A nanobody against ApaG

The target is the Co2+/Mg2+ efflux protein ApaG from a Saprospiraceae bacterium.

Target sequence: MTSLTTKGVNVDIKVDFHTESDTDGRAGFIFIYHISIRNHNRFPVQLLSRHWRIFDSNGEVRYVDGEGVVGLQPIIEPDQIFDYSSFCNLSTELGTMSGTYTLENLHSGNLFEVDIPTFELATPAIMN

Starting nanobody, numbered sequentially along the chain: EVQLVESGGGLVQAGGSLRLSCVASGINVKLAFVAWYRQPPGNERDWVATIQPKNTYYADSVKGRFTVSRDNAKNTLYLQMNSLEPEDTATYYCWDMIRDIWGQGTLVTVSS

A model of the two together, with the target as the first chain:
């Protein structure tokens, strides 16, 4: 489990290897990441967008940018947690993900970024 | 080969209910990440709901009226639609998010 707090917002990550995939000649290793976001501020925040950097151990780097997470732009009240899960496809058995969320302070209207700490994607086989 | 086949669409009166099916082959729905989208006539596809192995997510416009579920024995995903409104008229698609594979869609028409 990897954790980091930025500007009063804590991001906890857990990763599981899900399955291998081969679609249209694209080999893939599918990882599920589980993220918990806790708001320690005294103001509500809204998660507006995400930015991911994905490193694959074959040397490839990908970026993913999008509105919200899992189709939602959740509002996280003070001391509340928002949990979600999603997936990442790697071409190899080893890589990393890192990034940022852009949040809005709903009392001030100000936008701010929260770091997503670097976490490893590894199959059980590669970890031995 | 992965395939998704939607069925169960049809004509229904406002206030009615309908259950759509998405029959999967080549994947295990128990482990699947599948989204339901709908395309109203003359408009873009809109996200409706997502089902993951242990989680579900819904668009605000359908929350409380629509429910996604799975039947692992039949390898089938369902979209239960209650309290249907004319604005729900659309072609409904299921989408395997991991493999980027869409079904061909099933038409739902809600009459007033």
């Amino acid at each position: 489990m990897t954790s980091l707090t930025t500007k009063g917002v804590n991001v906890d990550i857990k990763v599981d290897f899900h399955t291998e995939s081969d679609t249209d000649g694209r080999a893939g290793f599918i990882f599920i990441y589980h993220i918990s976001i806790r708001n320690h501020n005294r103001f509500p925040v809204q998660l507006l967008s995400r930015h991911w950097r994905i490193f694959d151990s074959n040397g490839e780097v990908r970026y993913v940018d999008g509105e919200g997470v899992v189709g939602l732009q959740p509002i996280i009240e003070p001391d509340q947690i928002f949990d979600y899960s999603s997936f990442c496809n790697l071409s190899t058995e080893l890589g990393t993900m890192s990034g940022t969320y852009t949040l809005e302070n709903l009392h001030s209207g100000n936008l701010f970024e929260v770091d997503i700490p670097t976490f490893e994607l590894a199959t059980p086989a590669i970890m031995n | 080969e992965v395939q998704l086949v939607e069925s169960g669409g049809g004509l229904v009166q406002a206030g009615g209910s309908l259950r759509l099916s998405c029959v999967a082959s080549g994947i295990n729905v128990k482990l699947a990440f599948v989204a339901w989208y709908r395309q109203p006539p003359g408009n873009e596809r809109d996200w409706v709901a997502t089902i993951q192995p242990k989680n579900t997510y819904y668009a605000d416009s359908v929350k409380g009226r629509f429910t996604v579920s799975r039947d692992n024995a039949k390898n089938t995903l369902y979209l239960q639609m209650n309290s249907l409104e004319p604005e729900d008229t659309a072609t409904y698609y299921c989408w395997d998010m991991i493999r980027d594979i869409w079904g061909q869609g099933t038409l739902v028409t809600v009459s007033s």

All structures and binding changes here are computed predictions, not measurements.

The first mutant, K54D/Y57F/R99K, ranks better than the start and becomes the running best. In CDR2, Y57 lies against target V70, L72 and Y84 and hydrogen-bonds to the backbone of S85. F57 gives up that bond but adds target F82, suggesting that this hydrophobic patch suits a plain ring. Neither D54 nor K99 makes a lasting contact. Elsewhere, binder F33 gains target S85, and binder L31 loses its backbone hydrogen bond to target H18. No single swap can take the credit.

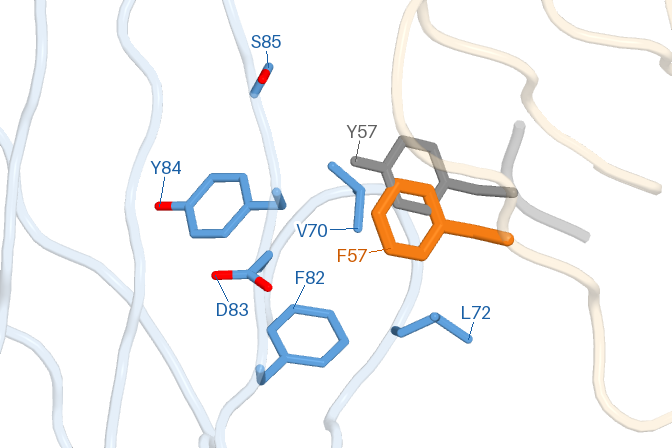
Y57F, with the old side chain gray, the new one orange, and target residues including V70, L72, F82 and Y84 blue. Here and below, any dashes link polar atoms that lie close in one sampled model; some don't hold up in repeat predictions, and the text doesn't count them.

A32G/D54K/F57Y ranks worse and is set aside. The hydrogen bonds to target S85 and H18 return while the F82 contact goes, so extra hydrogen bonds need not mean a better design. Binder positions 32 and 54 make no stable contact, though flexibility or charge could matter.

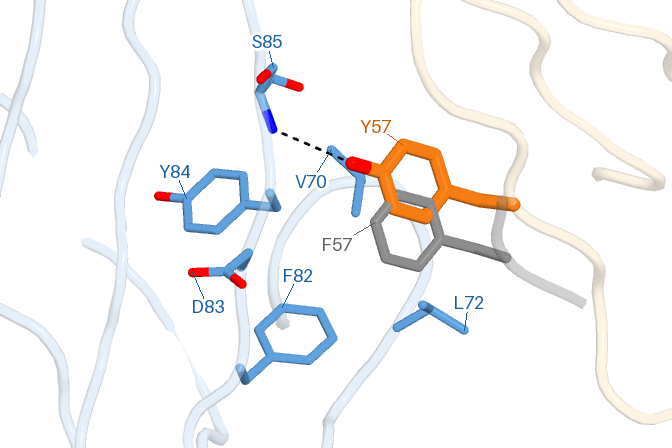
F57Y beside target F82, Y84 and S85.

F33P/F57Y/Y58G is expected to reduce affinity sharply, and no reliable complex is predicted. In the running best, F33 of CDR1 rests on target I32, S85 and S86, while binder Y58 grazes target L72. Proline and glycine remove both aromatic rings and may also disturb the nanobody's backbone.

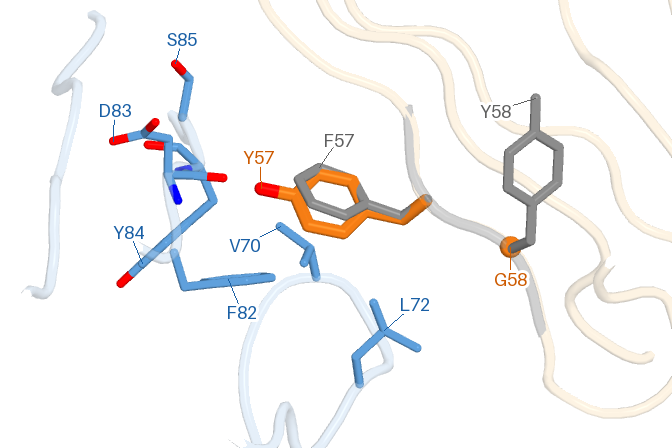
F57Y and Y58G overlaid on the earlier pose, near target V70, L72 and Y84.

F33L/F57Y/M97Q underperforms badly in silico. L33 meets target F87 instead of I32, S85 and S86. Y57 recovers its bond to target S85 but loses L72 and F82, while Q97 in CDR3 keeps methionine's contact with target F87. Poorer packing at binder positions 33 and 57 is a plausible cause.

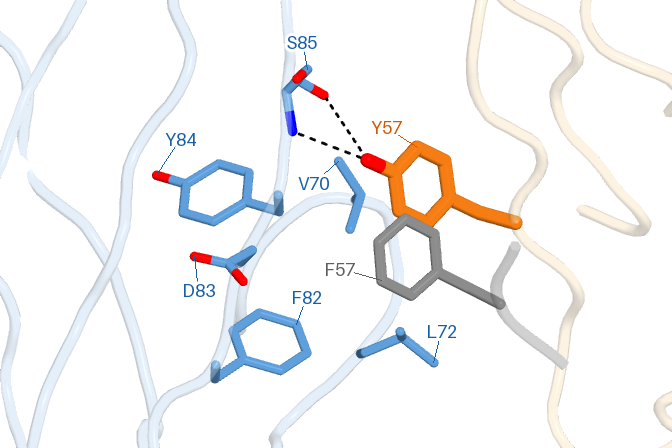
F57Y among target V70, L72, F82 and Y84.

With F33Y/N55L/Y58L, predicted binding is greatly reduced, and the nanobody cannot be placed with confidence. Its N55 and Y58 only skim the target in the running best, so suspicion falls on the hydroxyl added at the more closely packed position 33, although that swap is not isolated.

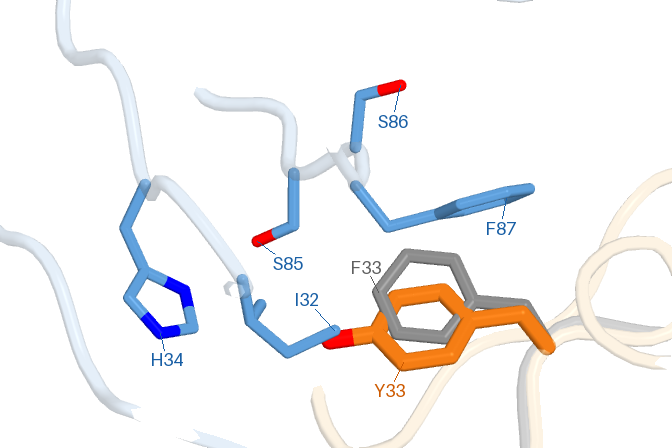
F33Y overlaid on the earlier pose, near target I32, S85 and S86.

L31F leaves predicted binding essentially unchanged and is not kept. Leucine and phenylalanine both just brush target H18, so the larger side chain appears to find nothing more to hold at this edge of CDR1.

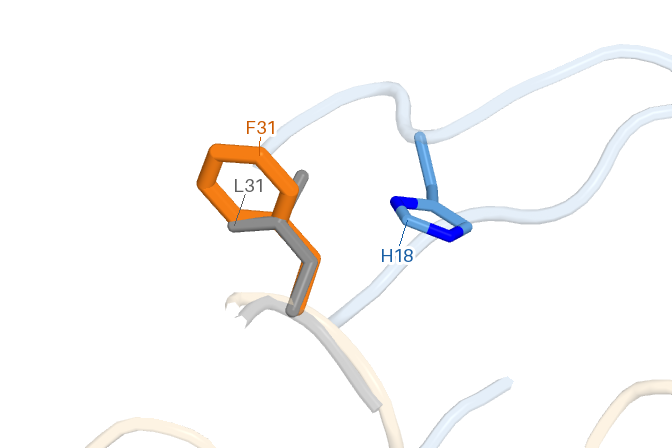
L31F beside target H18.

I98F ranks far worse and yields no dependable pose. I98 in CDR3 sits against target I30 and F87. Since the swap comes alone and preserves hydrophobicity, the likely problem is shape, with a broad ring replacing a compact, branched side chain.

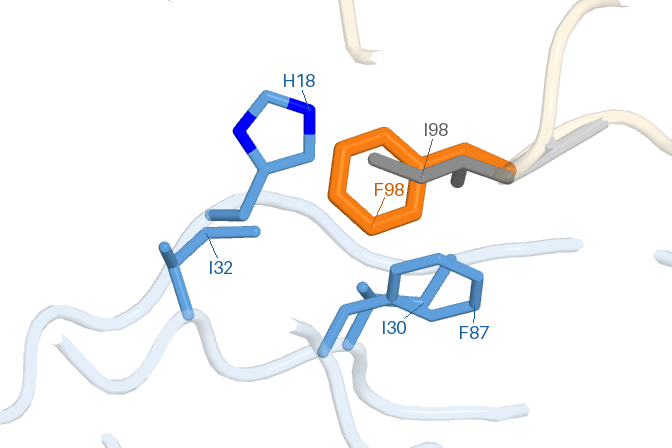
I98F overlaid on the earlier pose, near target I30 and F87.

F33W/Q52L/I98V is expected to reduce affinity greatly, leaving the binding mode uncertain. Q52 in CDR2 lies against target S85 and hydrogen-bonds to its backbone, a bond that leucine's side chain cannot make. Tryptophan adds bulk and valine trims a packing residue, so any of the three could contribute.

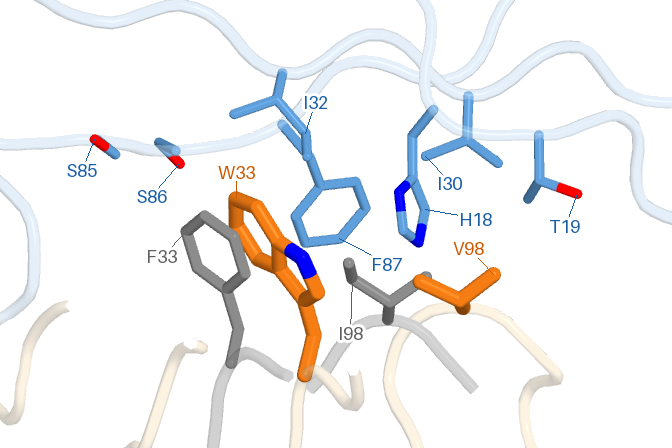
F33W and I98V with target I30, I32, S86 and F87.

F33Y/Q52S/N55W ranks far worse, with no convincing placement on the target. Serine is polar but may be too short to reach the target S85 backbone as glutamine does. The larger residues at binder positions 33 and 55 could also crowd that strand.

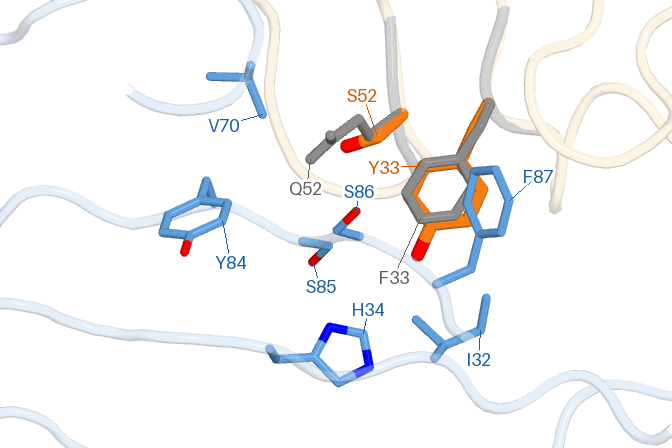
F33Y and Q52S overlaid on the earlier pose, near target I32, S85 and S86.

M97Q improves predicted binding and is carried forward. Both side chains lean on target F87, so the contacts do not explain the gain; perhaps a polar tip suits a partly exposed position. The result also suggests that F33L/F57Y/M97Q suffers from its other swaps.

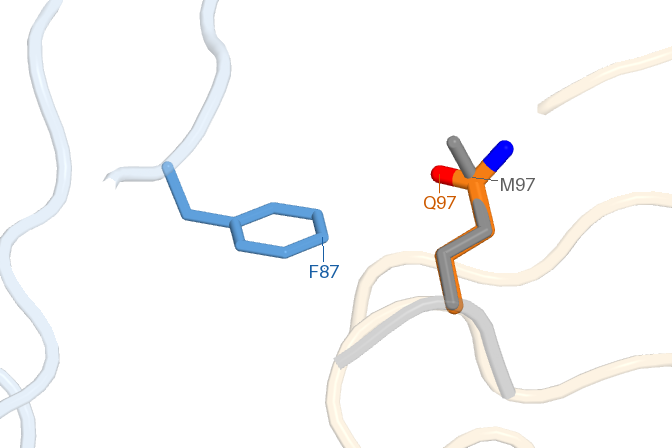
M97Q beside target F87.

L31Q/Q97E/K99N outperforms the running best in silico and replaces it. Q31 still only grazes target H18, E97 stays against target F87, and N99 has no persistent partner. Framework W47 loses its contact with target G71. No new contact accounts for the gain, though the more negative charge of CDR3 may help.

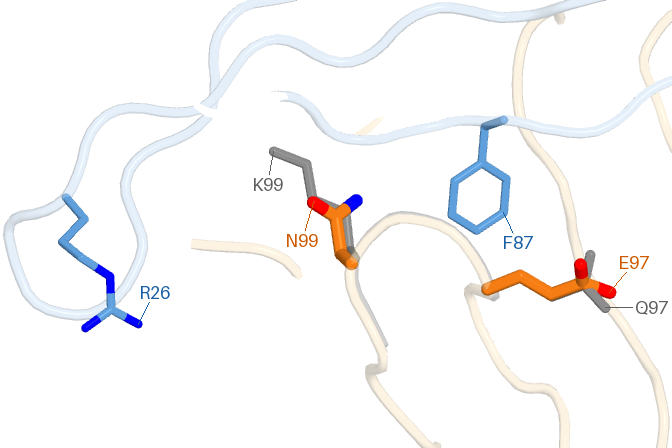
Q97E and K99N with target R26 and F87.

N99R is expected to reduce affinity, so asparagine stays. Arginine reaches target H18 and T19, but only glancingly. Such light contact may not repay the cost of placing a long, positive side chain here, a reading consistent with the earlier gain when K99 is among the residues replaced.

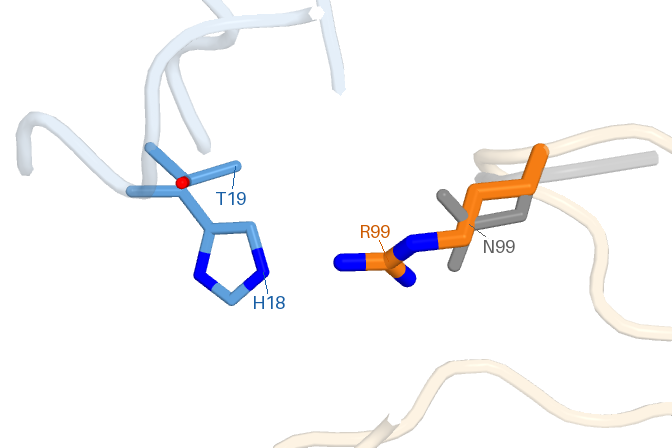
N99R near target H18 and T19.

Q52I sharply reduces predicted binding, and no trustworthy pose emerges. Isoleucine has no side-chain amide with which to reproduce glutamine's hydrogen bond to the target S85 backbone. Because this swap comes alone, it shows that binder position 52 matters in its own right, probably by anchoring CDR2 to that strand.

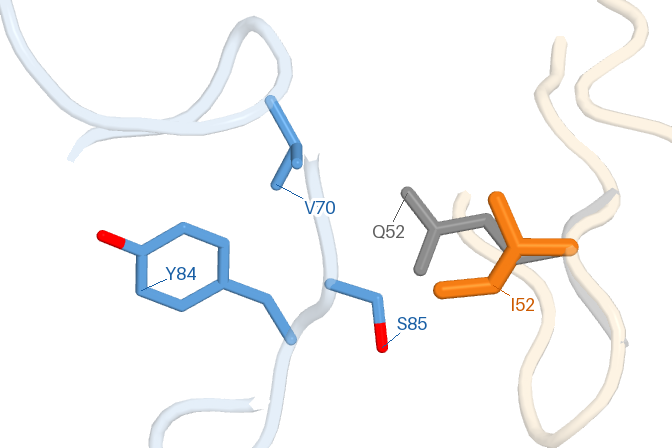
Q52I overlaid on the earlier pose, near target V70, Y84 and S85.

I98F, now made in the updated running best, ranks far worse. This time a pose is predicted: F98 keeps target I30 but trades F87 for H18, while binder W47 regains target G71. The ring seems unable to sit against I30 and F87 together as isoleucine does.

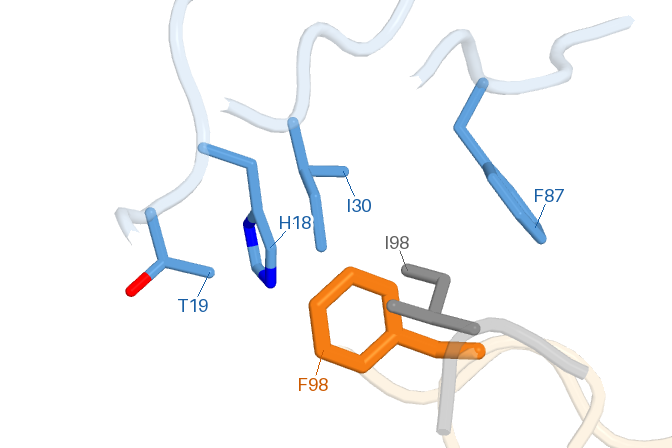
I98F among target H18, T19, I30 and F87.

F33L/N55R/F57D underperforms by a wide margin in silico, with no reliable placement. Aspartate would bring a charge to the hydrophobic patch of target V70, L72, F82 and Y84 that binder F57 covers, which is likely to be costly. Losing the ring at binder position 33 and adding a long arginine at 55 may compound the damage.

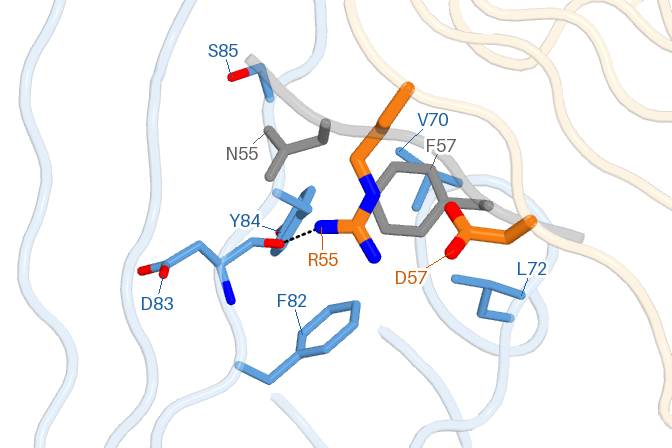
F57D and N55R near target V70, L72, F82, D83 and Y84.

F33Y/Q52N/I98V is expected to reduce affinity greatly, and the nanobody adopts a different pose. Y33 now rests on target N110, N52 hydrogen-bonds to the backbone of target S108, and V98 has no lasting partner. All three positions have left their former contacts, so the new ones probably signal a lost fit at the original site rather than a useful alternative.

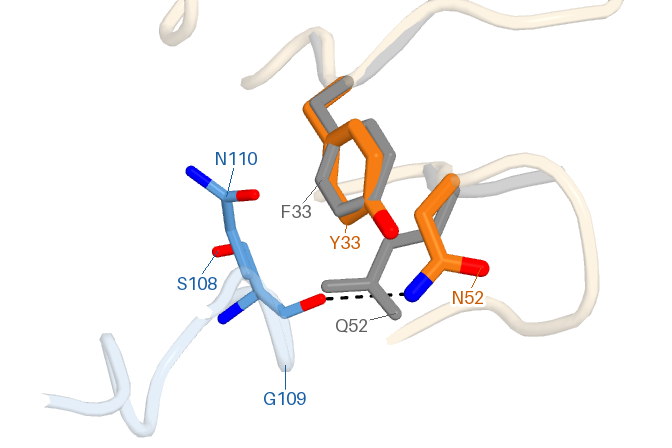
F33Y and Q52N near target S108, G109 and N110, with the old binder overlaid on the new pose.

F33L/F57Y/E97Q ranks far worse, and its binding mode is unresolved. The mutant alters the binder's packing against target I32, S85 and S86, returns a hydroxyl to the hydrophobic patch, and removes the charge beside target F87. Its blame cannot be divided, but the pairing of L33 with Y57 also fares badly in F33L/F57Y/M97Q.

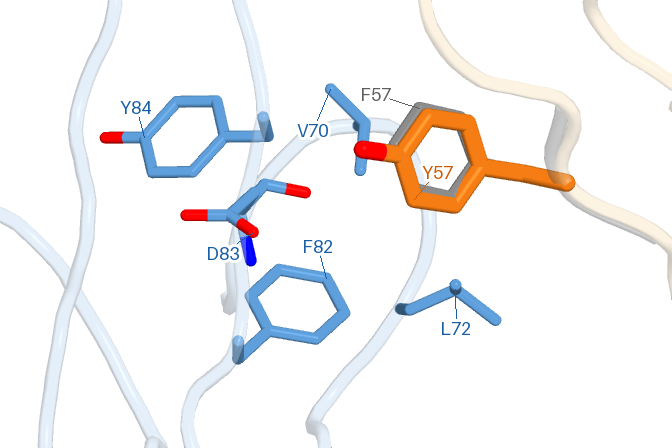
F57Y overlaid on the earlier pose, near target V70, L72, F82 and Y84.

With F33W/F57Y/I98R, predicted binding is steeply reduced and no dependable complex is found. Arginine would place a long, charged side chain where binder I98 meets the nonpolar target I30 and F87, and tryptophan may be too large for the space that binder F33 fills. Either could add to any cost of tyrosine at position 57.

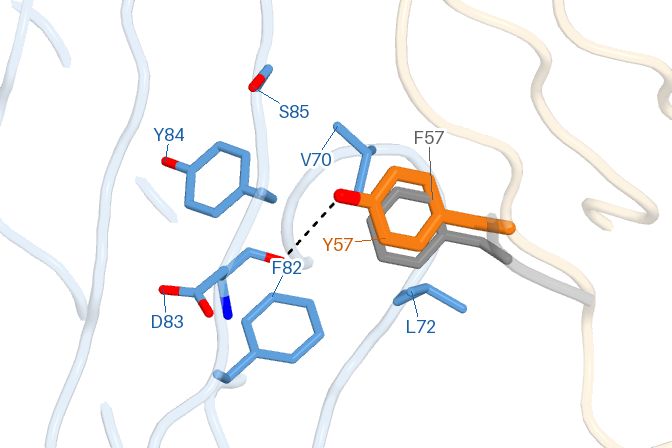
F57Y with target V70, L72, F82, Y84 and S85.

The best design overall is the one produced by L31Q/Q97E/K99N. It differs from the start by L31Q/K54D/Y57F/M97E/R99N, ranks far better than it, and has a confidently predicted interface.

Final sequence: EVQLVESGGGLVQAGGSLRLSCVASGINVKQAFVAWYRQPPGNERDWVATIQPDNTFYADSVKGRFTVSRDNAKNTLYLQMNSLEPEDTATYYCWDEINDIWGQGTLVTVSS

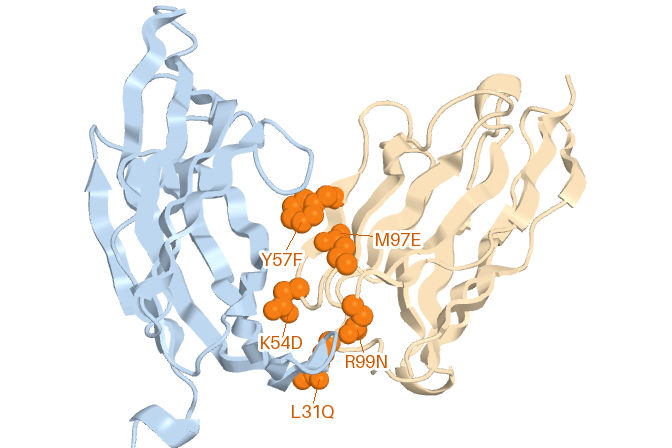
The final complex, with the target pale blue, the binder pale orange, and side chains that differ from the start as orange spheres.

The predictions favor a binder that lays closely fitted hydrophobic side chains across the target's strands and a neighboring loop, with a polar anchor among them. Phenylalanine is preferred at binder position 33, against target I32, S85 and S86, and at 57, against target V70, L72, F82 and Y84, though both preferences rest on mutants with several swaps. Single swaps support glutamine at 52, bonded to the target S85 backbone, and isoleucine at 98, against target I30 and F87. Framework W47 adds a contact with target L72, and binder position 97 does well with glutamine or glutamate beside target F87.

The same predictions argue against a ring at binder position 98, a nonpolar residue at 52 and arginine at 99. Every mutant that replaces F33 or F57 also ranks worse, so these rings are best left alone. There appears to be more freedom at the rim, where binder position 31 accepts quite different side chains.